# Antibody Fv variants against 5-carboxymethyl-2-hydroxymuconate isomerase

The target was 5-carboxymethyl-2-hydroxymuconate isomerase from Streptomycetaceae.

Target sequence: MPHLTVEYSANTAGSFDPRSLAEDLHQAVVTIAGGRAGGCKTRFVRQDEVYIADGSPHYAMVHLEIALLSGRTAETKRALSAAAIDLLRRHVAPMPRFEVQCSVDIRDLDGDAYARHDEPRTEQ

Starting Fv, numbered sequentially along each chain: VH: EVQLVQSGAEVKKPGASVKVSCKASGYTFTRHPHHWVRQAPGQGLEWIGYIFPKYRLTTYRRKFQGRVTMTADTSTSTVYMELSSLRSEDTAVYYCARPLGSLKLWHVLDYWGQGTLVTVSS VL: DVQVTQSPSSLSASVGDRVTITCRSSQSLNKYRWVNNLSWYLHKPGKAPQLLIYEASTRASGVPDRFSGSGSGTDFTLTISSLQPEDFATYYCQQSDEYPWTFGQGTKVEIK

Co-folded model of the target and the binder:
Amino acid sequence: MPHLTVEYSANTAGSFDPRSLAEDLHQAVVTIAGGRAGGCKTRFVRQDEVYIADGSPHYAMVHLEIALLSGRTAETKRALSAAAIDLLRRHVAPMPRFEVQCSVDIRDLDGDAYARHDEPRTEQ
Amino acid sequence: EVQLVQSGAEVKKPGASVKVSCKASGYTFTRHPHHWVRQAPGQGLEWIGYIFPKYRLTTYRRKFQGRVTMTADTSTSTVYMELSSLRSEDTAVYYCARPLGSLKLWHVLDYWGQGTLVTVSS
Amino acid sequence: DVQVTQSPSSLSASVGDRVTITCRSSQSLNKYRWVNNLSWYLHKPGKAPQLLIYEASTRASGVPDRFSGSGSGTDFTLTISSLQPEDFATYYCQQSDEYPWTFGQGTKVEIK
Repeated sequence: MPHLTVEYSANTAGSFDPRSLAEDLHQAVVTIAGGRAGGCKTRFVRQDEVYIADGSPHYAMVHLEIALLSGRTAETKRALSAAAIDLLRRHVAPMPRFEVQCSVDIRDLDGDAYARHDEPRTEQ
Repeated sequence: EVQLVQSGAEVKKPGASVKVSCKASGYTFTRHPHHWVRQAPGQGLEWIGYIFPKYRLTTYRRKFQGRVTMTADTSTSTVYMELSSLRSEDTAVYYCARPLGSLKLWHVLDYWGQGTLVTVSS
Repeated sequence: DVQVTQSPSSLSASVGDRVTITCRSSQSLNKYRWVNNLSWYLHKPGKAPQLLIYEASTRASGVPDRFSGSGSGTDFTLTISSLQPEDFATYYCQQSDEYPWTFGQGTKVEIK
């Protein structure tokens, strides 16, 4: 159920391993905020056209949004964003010619309006 | 072959500190959270908190916030729980425990240390 | 905090008896999942707690099939179908749906 979106500028492509980052993010989400591991979904969205601050080409960005069903405390969300930003810092390789701006946002999903359906796997 | 072996019993005076160790073997120590649970004489089980070494995460039950510190030593695969400003009501058997799994069954404690009796008496 | 309350606090039974222990939660334990985040433990003096049941109804590895769990939402039951001499112990339910994790006050099962 947790939905994670890593949106990154193209000049950061290759500076982190998406699979390794997703594995660590999923562990942090379930440990800190609870939820079902099988419901965690992380997508990576590359942005080829960005404009950051004054538009200088040395700016880069990695932005993570974590959407959770509502009901977690502010303490829990702060703990999750702190863990997630630390994970981004550790995964993104140093890029000395760039200013890499990382951010994390925790968003509530409206539990009364959220719907889901899992189609079971029927063949091996 | 998952094993959690705890340090021996301790006797402390009120106001002192105690540091209980829990040595892990049979698994990749840093990839699992480790919980601490205690039982005072004649009382039920009480969750204290956890440490997850790989992610540098700790969460403590509010009543222990400010008195408990959990740490890990990756070179010895050992977690520690230190409780300060001890009171007589801190007399208990202290257990370390690990979940059945790290990702899927992180919420289910299945592997337990043998327990460490901490006695606080004047 | 989520509270879980057990009933009864103690009971006396004979070998071979069917024993039922209930656990009631102050809020639903399946808020974020398909399954209920409730576990049952057996605890004997001088020993570590032993996991019996997790996710309300799943028996832990190596646990005899005379132990079964049922229930959902706020009301849960542990059943021992035919009590054995080794089953005289204190039983705890425990919720792990949100921090802090909490245990019931315990149910002591004693020999009659």

All structures and binding effects were computed rather than measured.

## VH Tyr55His + Ser102Phe

In CDR-H2, Tyr55 hydrogen-bonded to target Asp24 and lay against Gln27 and Leu87. In CDR-H3, Ser102 made a backbone hydrogen bond with target Gln27. The pair was notable for sharply impairing predicted binding relative to the start. The variant could not be placed reliably on the target, leaving the cause unclear.

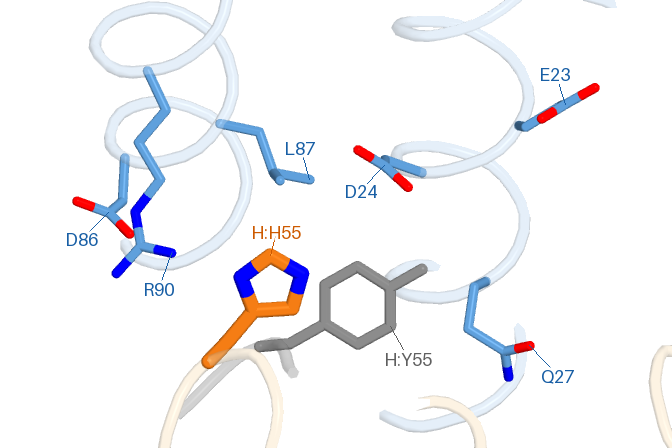
VH Tyr55His overlaid on the earlier pose near target Asp24, Gln27 and Leu87, with the old side chain gray, the new one orange and target residues blue. Here and below, any dashes link polar atoms that lie close in one sampled model; the discussion ignores those that don't recur across predictions.

## VH Leu103Asn + VL Tyr32Asn

Leu103 in CDR-H3 touched target His26, Gln27 and Ala37, while Tyr32 in CDR-L1 touched target Gly35 and Arg72. The variant's predicted binding fell far below that of the start. No dependable pose emerged, but two small amides may have offered too little packing surface.

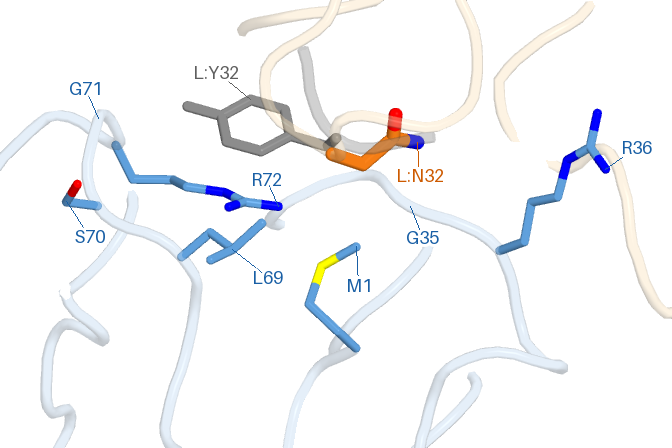
VL Tyr32Asn near target Gly35 and Arg72.

## VH Tyr55Thr + VL Tyr32Phe

This trial replaced the VH tyrosine bonded to target Asp24 and the VL tyrosine beside target Gly35 and Arg72. When modelled, the binder greatly underperformed the start. Its position was uncertain, and neither substitution could be blamed alone.

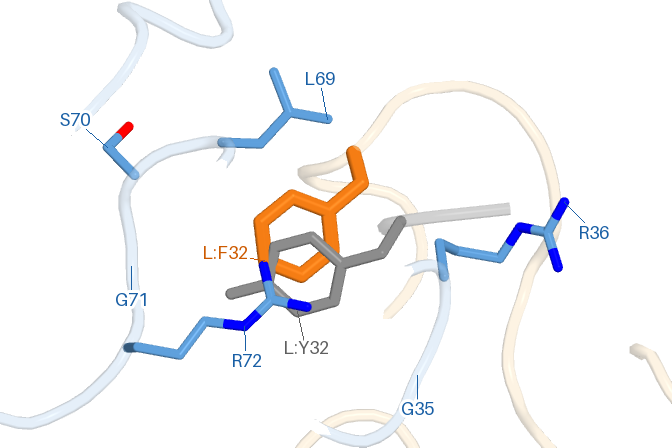
VL Tyr32Phe near target Gly35, Gly71 and Arg72.

## VH Lys104Glu + VL Arg33Ser

Lys104 in CDR-H3 only grazed target Ala37, and Arg33 in CDR-L1 had no lasting contact. The pair merited a look because it improved predicted binding, and both substitutions were carried forward.

VH Glu104 formed a salt bridge with target Arg36, touched Ala37 and hydrogen-bonded to the Gly38 backbone. VL Ser33 settled against target Gly35 and Arg36, although elsewhere VH Ser102 lost its bond. Removing two positive charges and adding a negative one probably suited the surface around target Arg36.

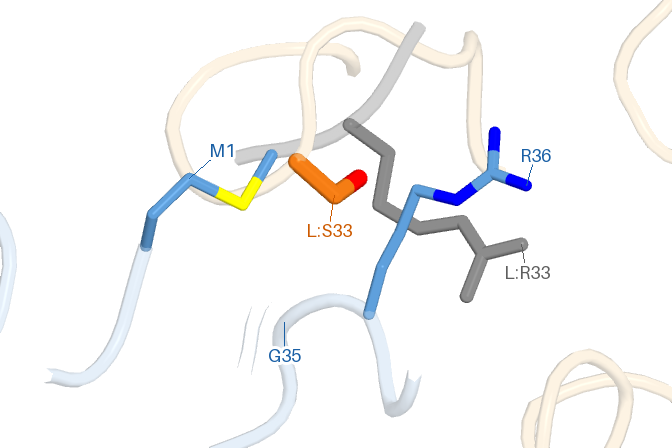
VL Arg33Ser near target Met1, Gly35 and Arg36.

## VL Ser33Glu

The new VL Ser33 rested against target Gly35 and Arg36. With glutamate there, computed binding underperformed the best design so far. VL Glu33 merely brushed target Leu69 and Arg116 and formed no salt bridge, suggesting that fit mattered more here than negative charge.

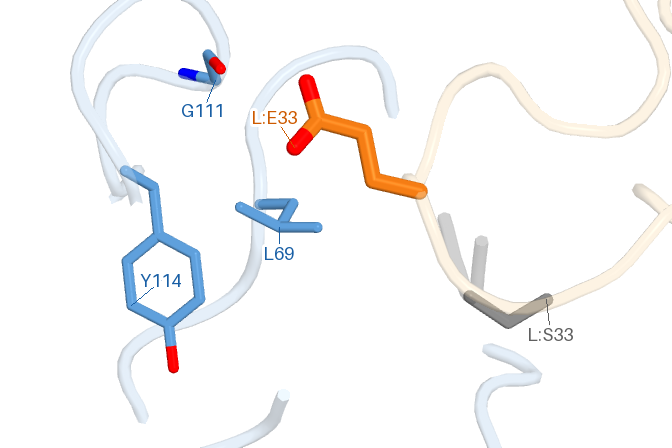
VL Ser33Glu near target Leu69, Gly111 and Tyr114, with the old binder overlaid on the new pose.

## VH Tyr50Phe + Leu103Phe

Tyr50 in CDR-H2 lay against target Thr31, and VH Leu103 now touched target Gln27, Val30 and Ala37. On assessment, the binder was predicted to trail the best design so far. Both phenylalanines kept those contacts, and VH Phe103 added target His26, so the contacts did not explain the decline.

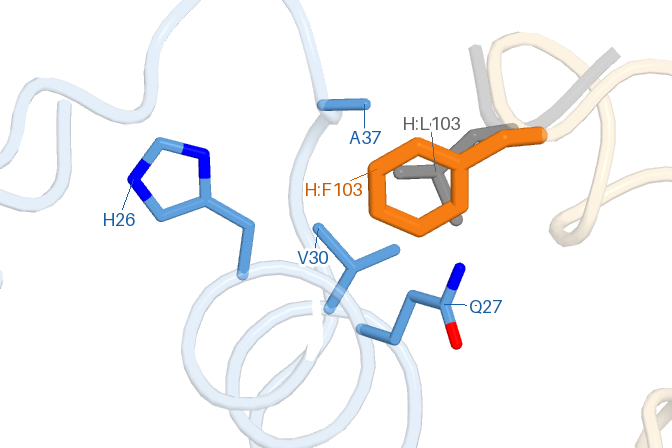
VH Leu103Phe near target His26, Gln27, Val30 and Ala37.

## VH Tyr50Gly + Trp106Ser

VH Tyr50 met target Thr31, and Trp106 in CDR-H3 met target Gln27. The pair was of interest because it left predicted binding far below the best design so far. VH Gly50 made no stable contact and VH Ser106 only skimmed target Val30. Removing both rings probably left this target helix poorly covered.

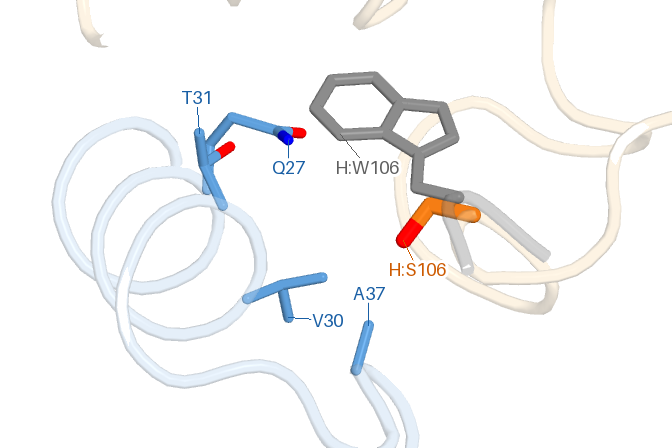
VH Trp106Ser near target Gln27, Val30 and Thr31.

## VH Leu103Tyr + VL Ser33Leu

VH Leu103 contacted target Gln27, Val30 and Ala37, and VL Ser33 contacted target Gly35 and Arg36. The variant's modelled binding greatly underperformed the best design so far. VH Tyr103 traded target Val30 for His26, VL Leu33 held no steady contact, and VH Glu104 lost its bond to target Gly38. The added bulk may have disturbed the fit around target Arg36.

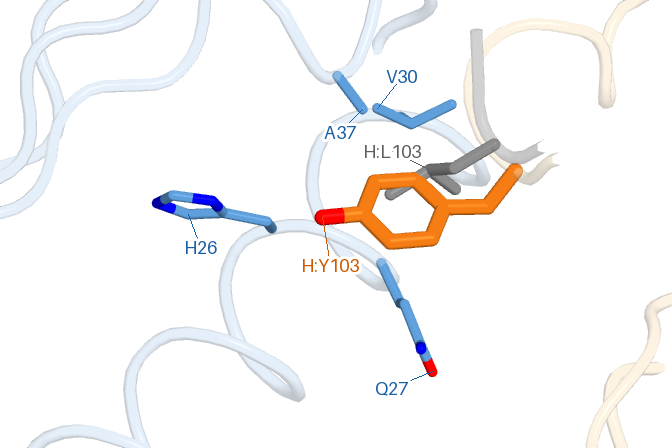
VH Leu103Tyr near target His26, Gln27, Val30 and Ala37.

## VH Leu103Arg + VL Tyr32Phe

VH Leu103 occupied the same patch, while VL Tyr32 lay along target Gly71 and Arg72 and hydrogen-bonded to their backbones. Assessed computationally, the binder fell behind the best design so far. VH Arg103 made only glancing contacts, and VL Phe32 kept the packing but lacked the hydroxyl for the bonds. Either loss could have contributed.

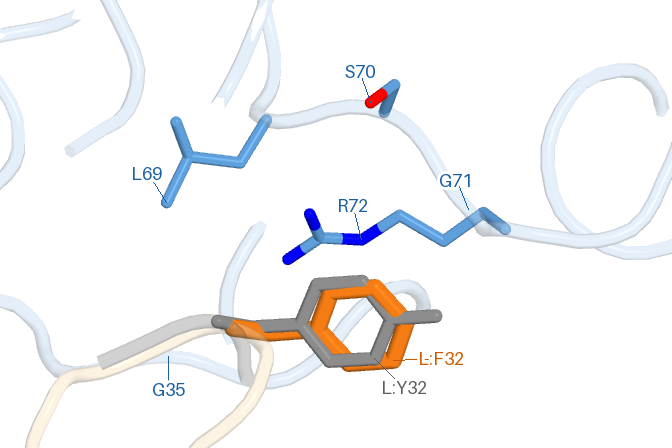
VL Tyr32Phe near target Gly71 and Arg72.

## VL Tyr32Asp

Here VL Tyr32, with its bonds to the target Gly71 and Arg72 backbones, was replaced alone. The substitution was informative because it weakened predicted binding relative to the best design so far. VL Asp32 gained a salt bridge with target Arg72, but the ring packing and backbone bonds disappeared, and VL Ser33 and Trp34 also lost contacts. The charge pair apparently could not compensate.

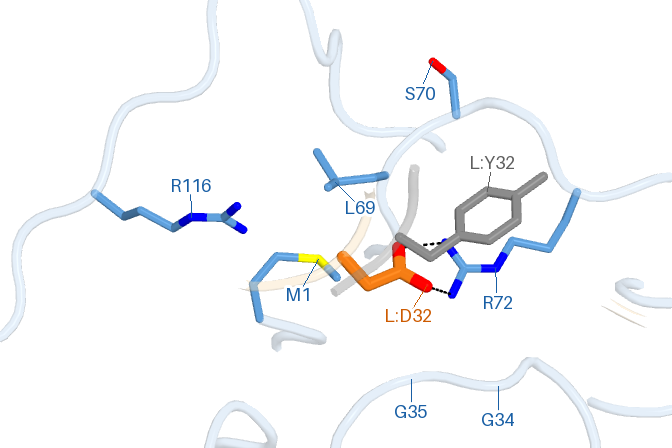
VL Tyr32Asp near target Gly35, Leu69 and Arg72.

## VH Tyr50Trp

VH Tyr50 leaned on target Thr31. The tryptophan variant's expected binding fell far short of the best design so far. VH Trp50 touched both target Thr31 and Ile32, so lost contact was not the explanation. The larger ring may have been hard to accommodate.

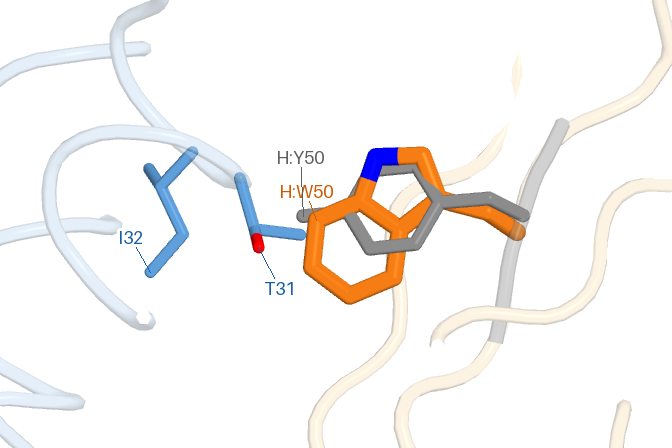
VH Tyr50Trp near target Thr31 and Ile32.

## VH Arg56Lys + VL Tyr99Glu

Arg56 in CDR-H2 sat near the similarly charged target Arg90. Tyr99 in CDR-L3 hydrogen-bonded to the target Thr31 backbone and touched Ile32. When modelled, the binder performed far worse than the best design so far and had no reliable pose. Lysine preserved the charge, making the lost tyrosine the likelier cause, though it was not isolated.

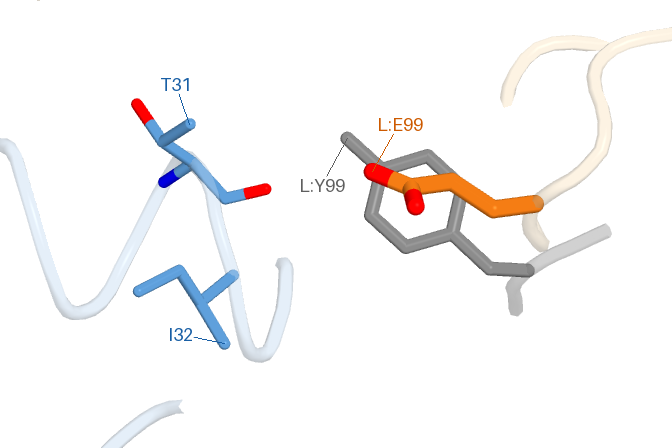
VL Tyr99Glu near target Thr31 and Ile32.

## VH Tyr55Gln + Leu103Phe

VH Tyr55 hydrogen-bonded to target Asp24 and Gln27 and reached Leu87, while VH Leu103 touched target Gln27, Val30 and Ala37. The pair deserved attention because it raised predicted binding above the best design so far, and both substitutions were kept.

VH Gln55 retained the hydrogen bonds without reaching target Leu87, and VH Phe103 covered target His26, Gln27, Val30 and Gly38. VH Lys54 gained a salt bridge with target Glu23, while VH Glu104 lost its bond to target Gly38. A slimmer residue 55 may have let CDR-H2 settle better. Leu103Phe had also appeared in a losing pair, so its own contribution remained uncertain.

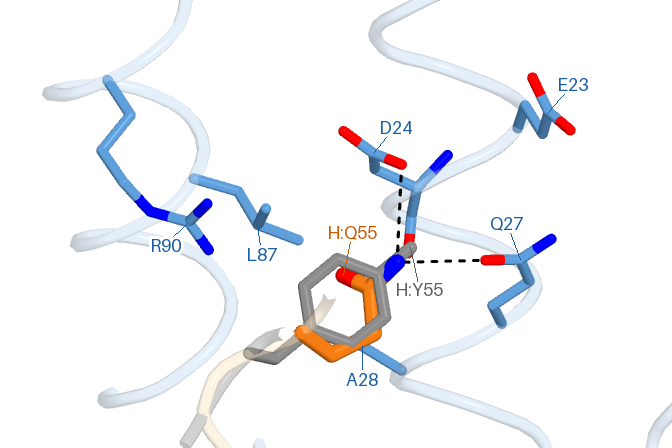
VH Tyr55Gln near target Asp24, Gln27 and Leu87.

## VH Tyr50Phe + VL Lys31Val

VH Tyr50 still contacted target Thr31, and Lys31 in CDR-L1 grazed target Gly71. The variant's predicted binding underperformed the best design so far. VH Phe50 kept its contact, VL Val31 brushed target Leu69 and Ser70, and CDR-H3 lost some packing. Both trials containing Tyr50Phe had declined, hinting at a role for the hydroxyl, though neither tested it alone.

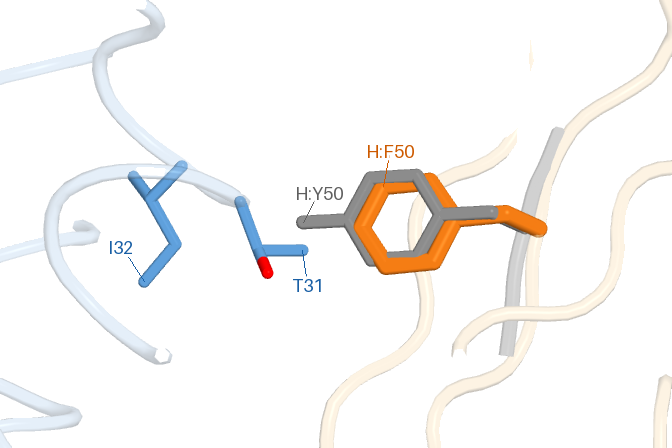
VH Tyr50Phe near target Thr31 and Ile32.

## VH Trp106Arg + His107Asn

In CDR-H3, Trp106 lay against target Gln27 and Val30, and His107 against target Gly35 and Arg36. On computational assessment, the binder ranked below the best design so far. VH Asn107 hydrogen-bonded to the target Val30 backbone, but VH Arg106 sat against target Arg36. Charge repulsion and lost ring packing probably outweighed the new bond.

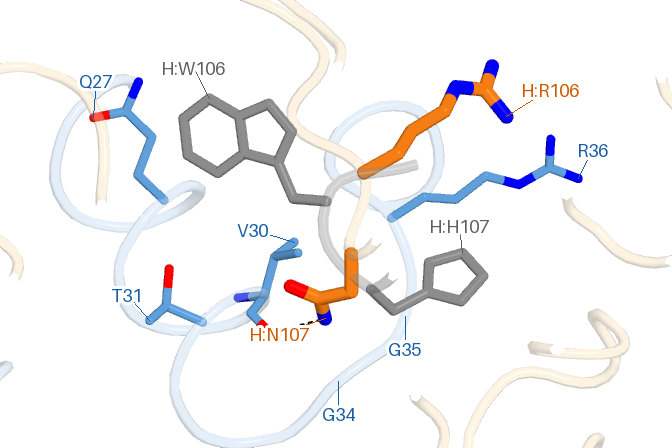
VH Trp106Arg + His107Asn near target Gln27, Val30 and Arg36.

## VH Phe52Ile + VL Tyr99Ala

Phe52 in CDR-H2 covered target Gln27 and Thr31. VL Tyr99 bonded to the target Thr31 backbone and touched Ile32 and Gly34. The pair was noteworthy for pushing predicted binding far below the best design so far. No trustworthy pose resulted, but losing both rings plausibly removed support along the target helix.

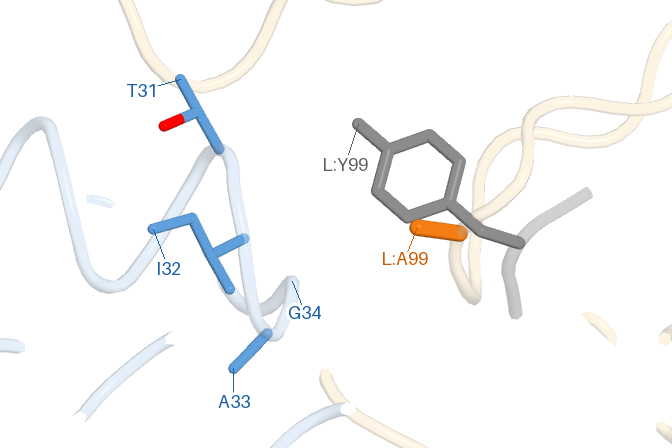
VL Tyr99Ala near target Thr31, Ile32 and Gly34.

## VH Gln55Leu

VH Gln55 lay against target Asp24 and Gln27 and hydrogen-bonded to both. The leucine variant's predicted binding outperformed the best design so far, and the substitution was kept.

VH Leu55 gave up those bonds but touched target Asp24, Gln27 and Ala28. VH Lys54 lost its salt bridge to target Glu23 while gaining a hydrogen bond to Gln27 and a backbone hydrogen bond with Arg90. Nonpolar packing probably suited this helix face, with the neighbouring lysine supplying the polar contacts.

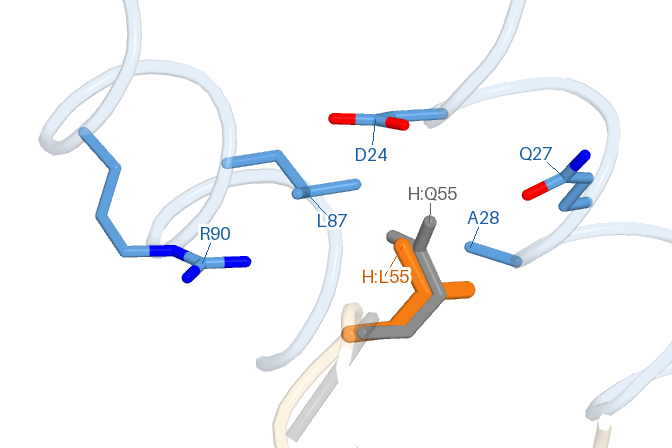
VH Gln55Leu near target Asp24, Gln27 and Ala28.

## VH Tyr55Leu + Leu103Phe + Lys104Glu + VL Arg33Ser

The best design overall carried these four substitutions. Its predicted binding was far better than that of the start, and its interface was modelled with confidence.

Final sequence: VH: EVQLVQSGAEVKKPGASVKVSCKASGYTFTRHPHHWVRQAPGQGLEWIGYIFPKLRLTTYRRKFQGRVTMTADTSTSTVYMELSSLRSEDTAVYYCARPLGSFELWHVLDYWGQGTLVTVSS VL: DVQVTQSPSSLSASVGDRVTITCRSSQSLNKYSWVNNLSWYLHKPGKAPQLLIYEASTRASGVPDRFSGSGSGTDFTLTISSLQPEDFATYYCQQSDEYPWTFGQGTKVEIK

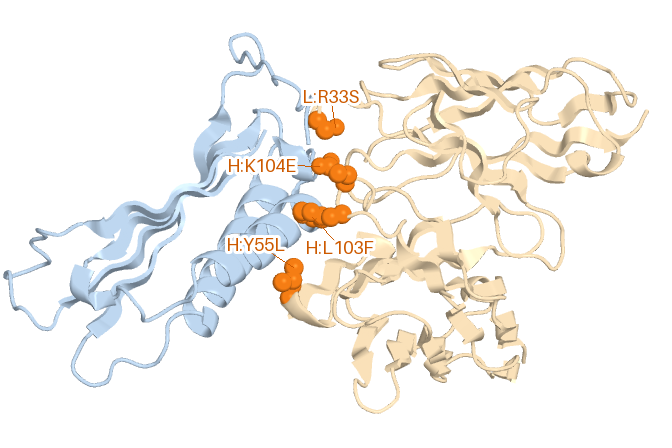
The final complex, with the target pale blue, the binder pale orange and side chains that differ from the start as orange spheres.

Along the target helix from Asp24 to Ile32, the predictions favored nonpolar and aromatic side chains. Leucine outperformed glutamine at VH 55, beside a VH Lys54 that paired with target Asp24. VH Tyr50, Phe52 and Trp106 and VL Tyr99 were best retained, although most were tested only in pairs. VH 103 accommodated leucine or phenylalanine.

Around target Arg36, the predictions favored an acid at VH 104 together with a small serine at VL 33. The target loop at Gly71 and Arg72 was best served by tyrosine at VL 32, which offered both a ring and a hydroxyl.

The predictions argued against positive charge near target Arg36, larger residues at VL 33, tryptophan at VH 50, and stripping the retained aromatic rings, even in exchange for a salt bridge.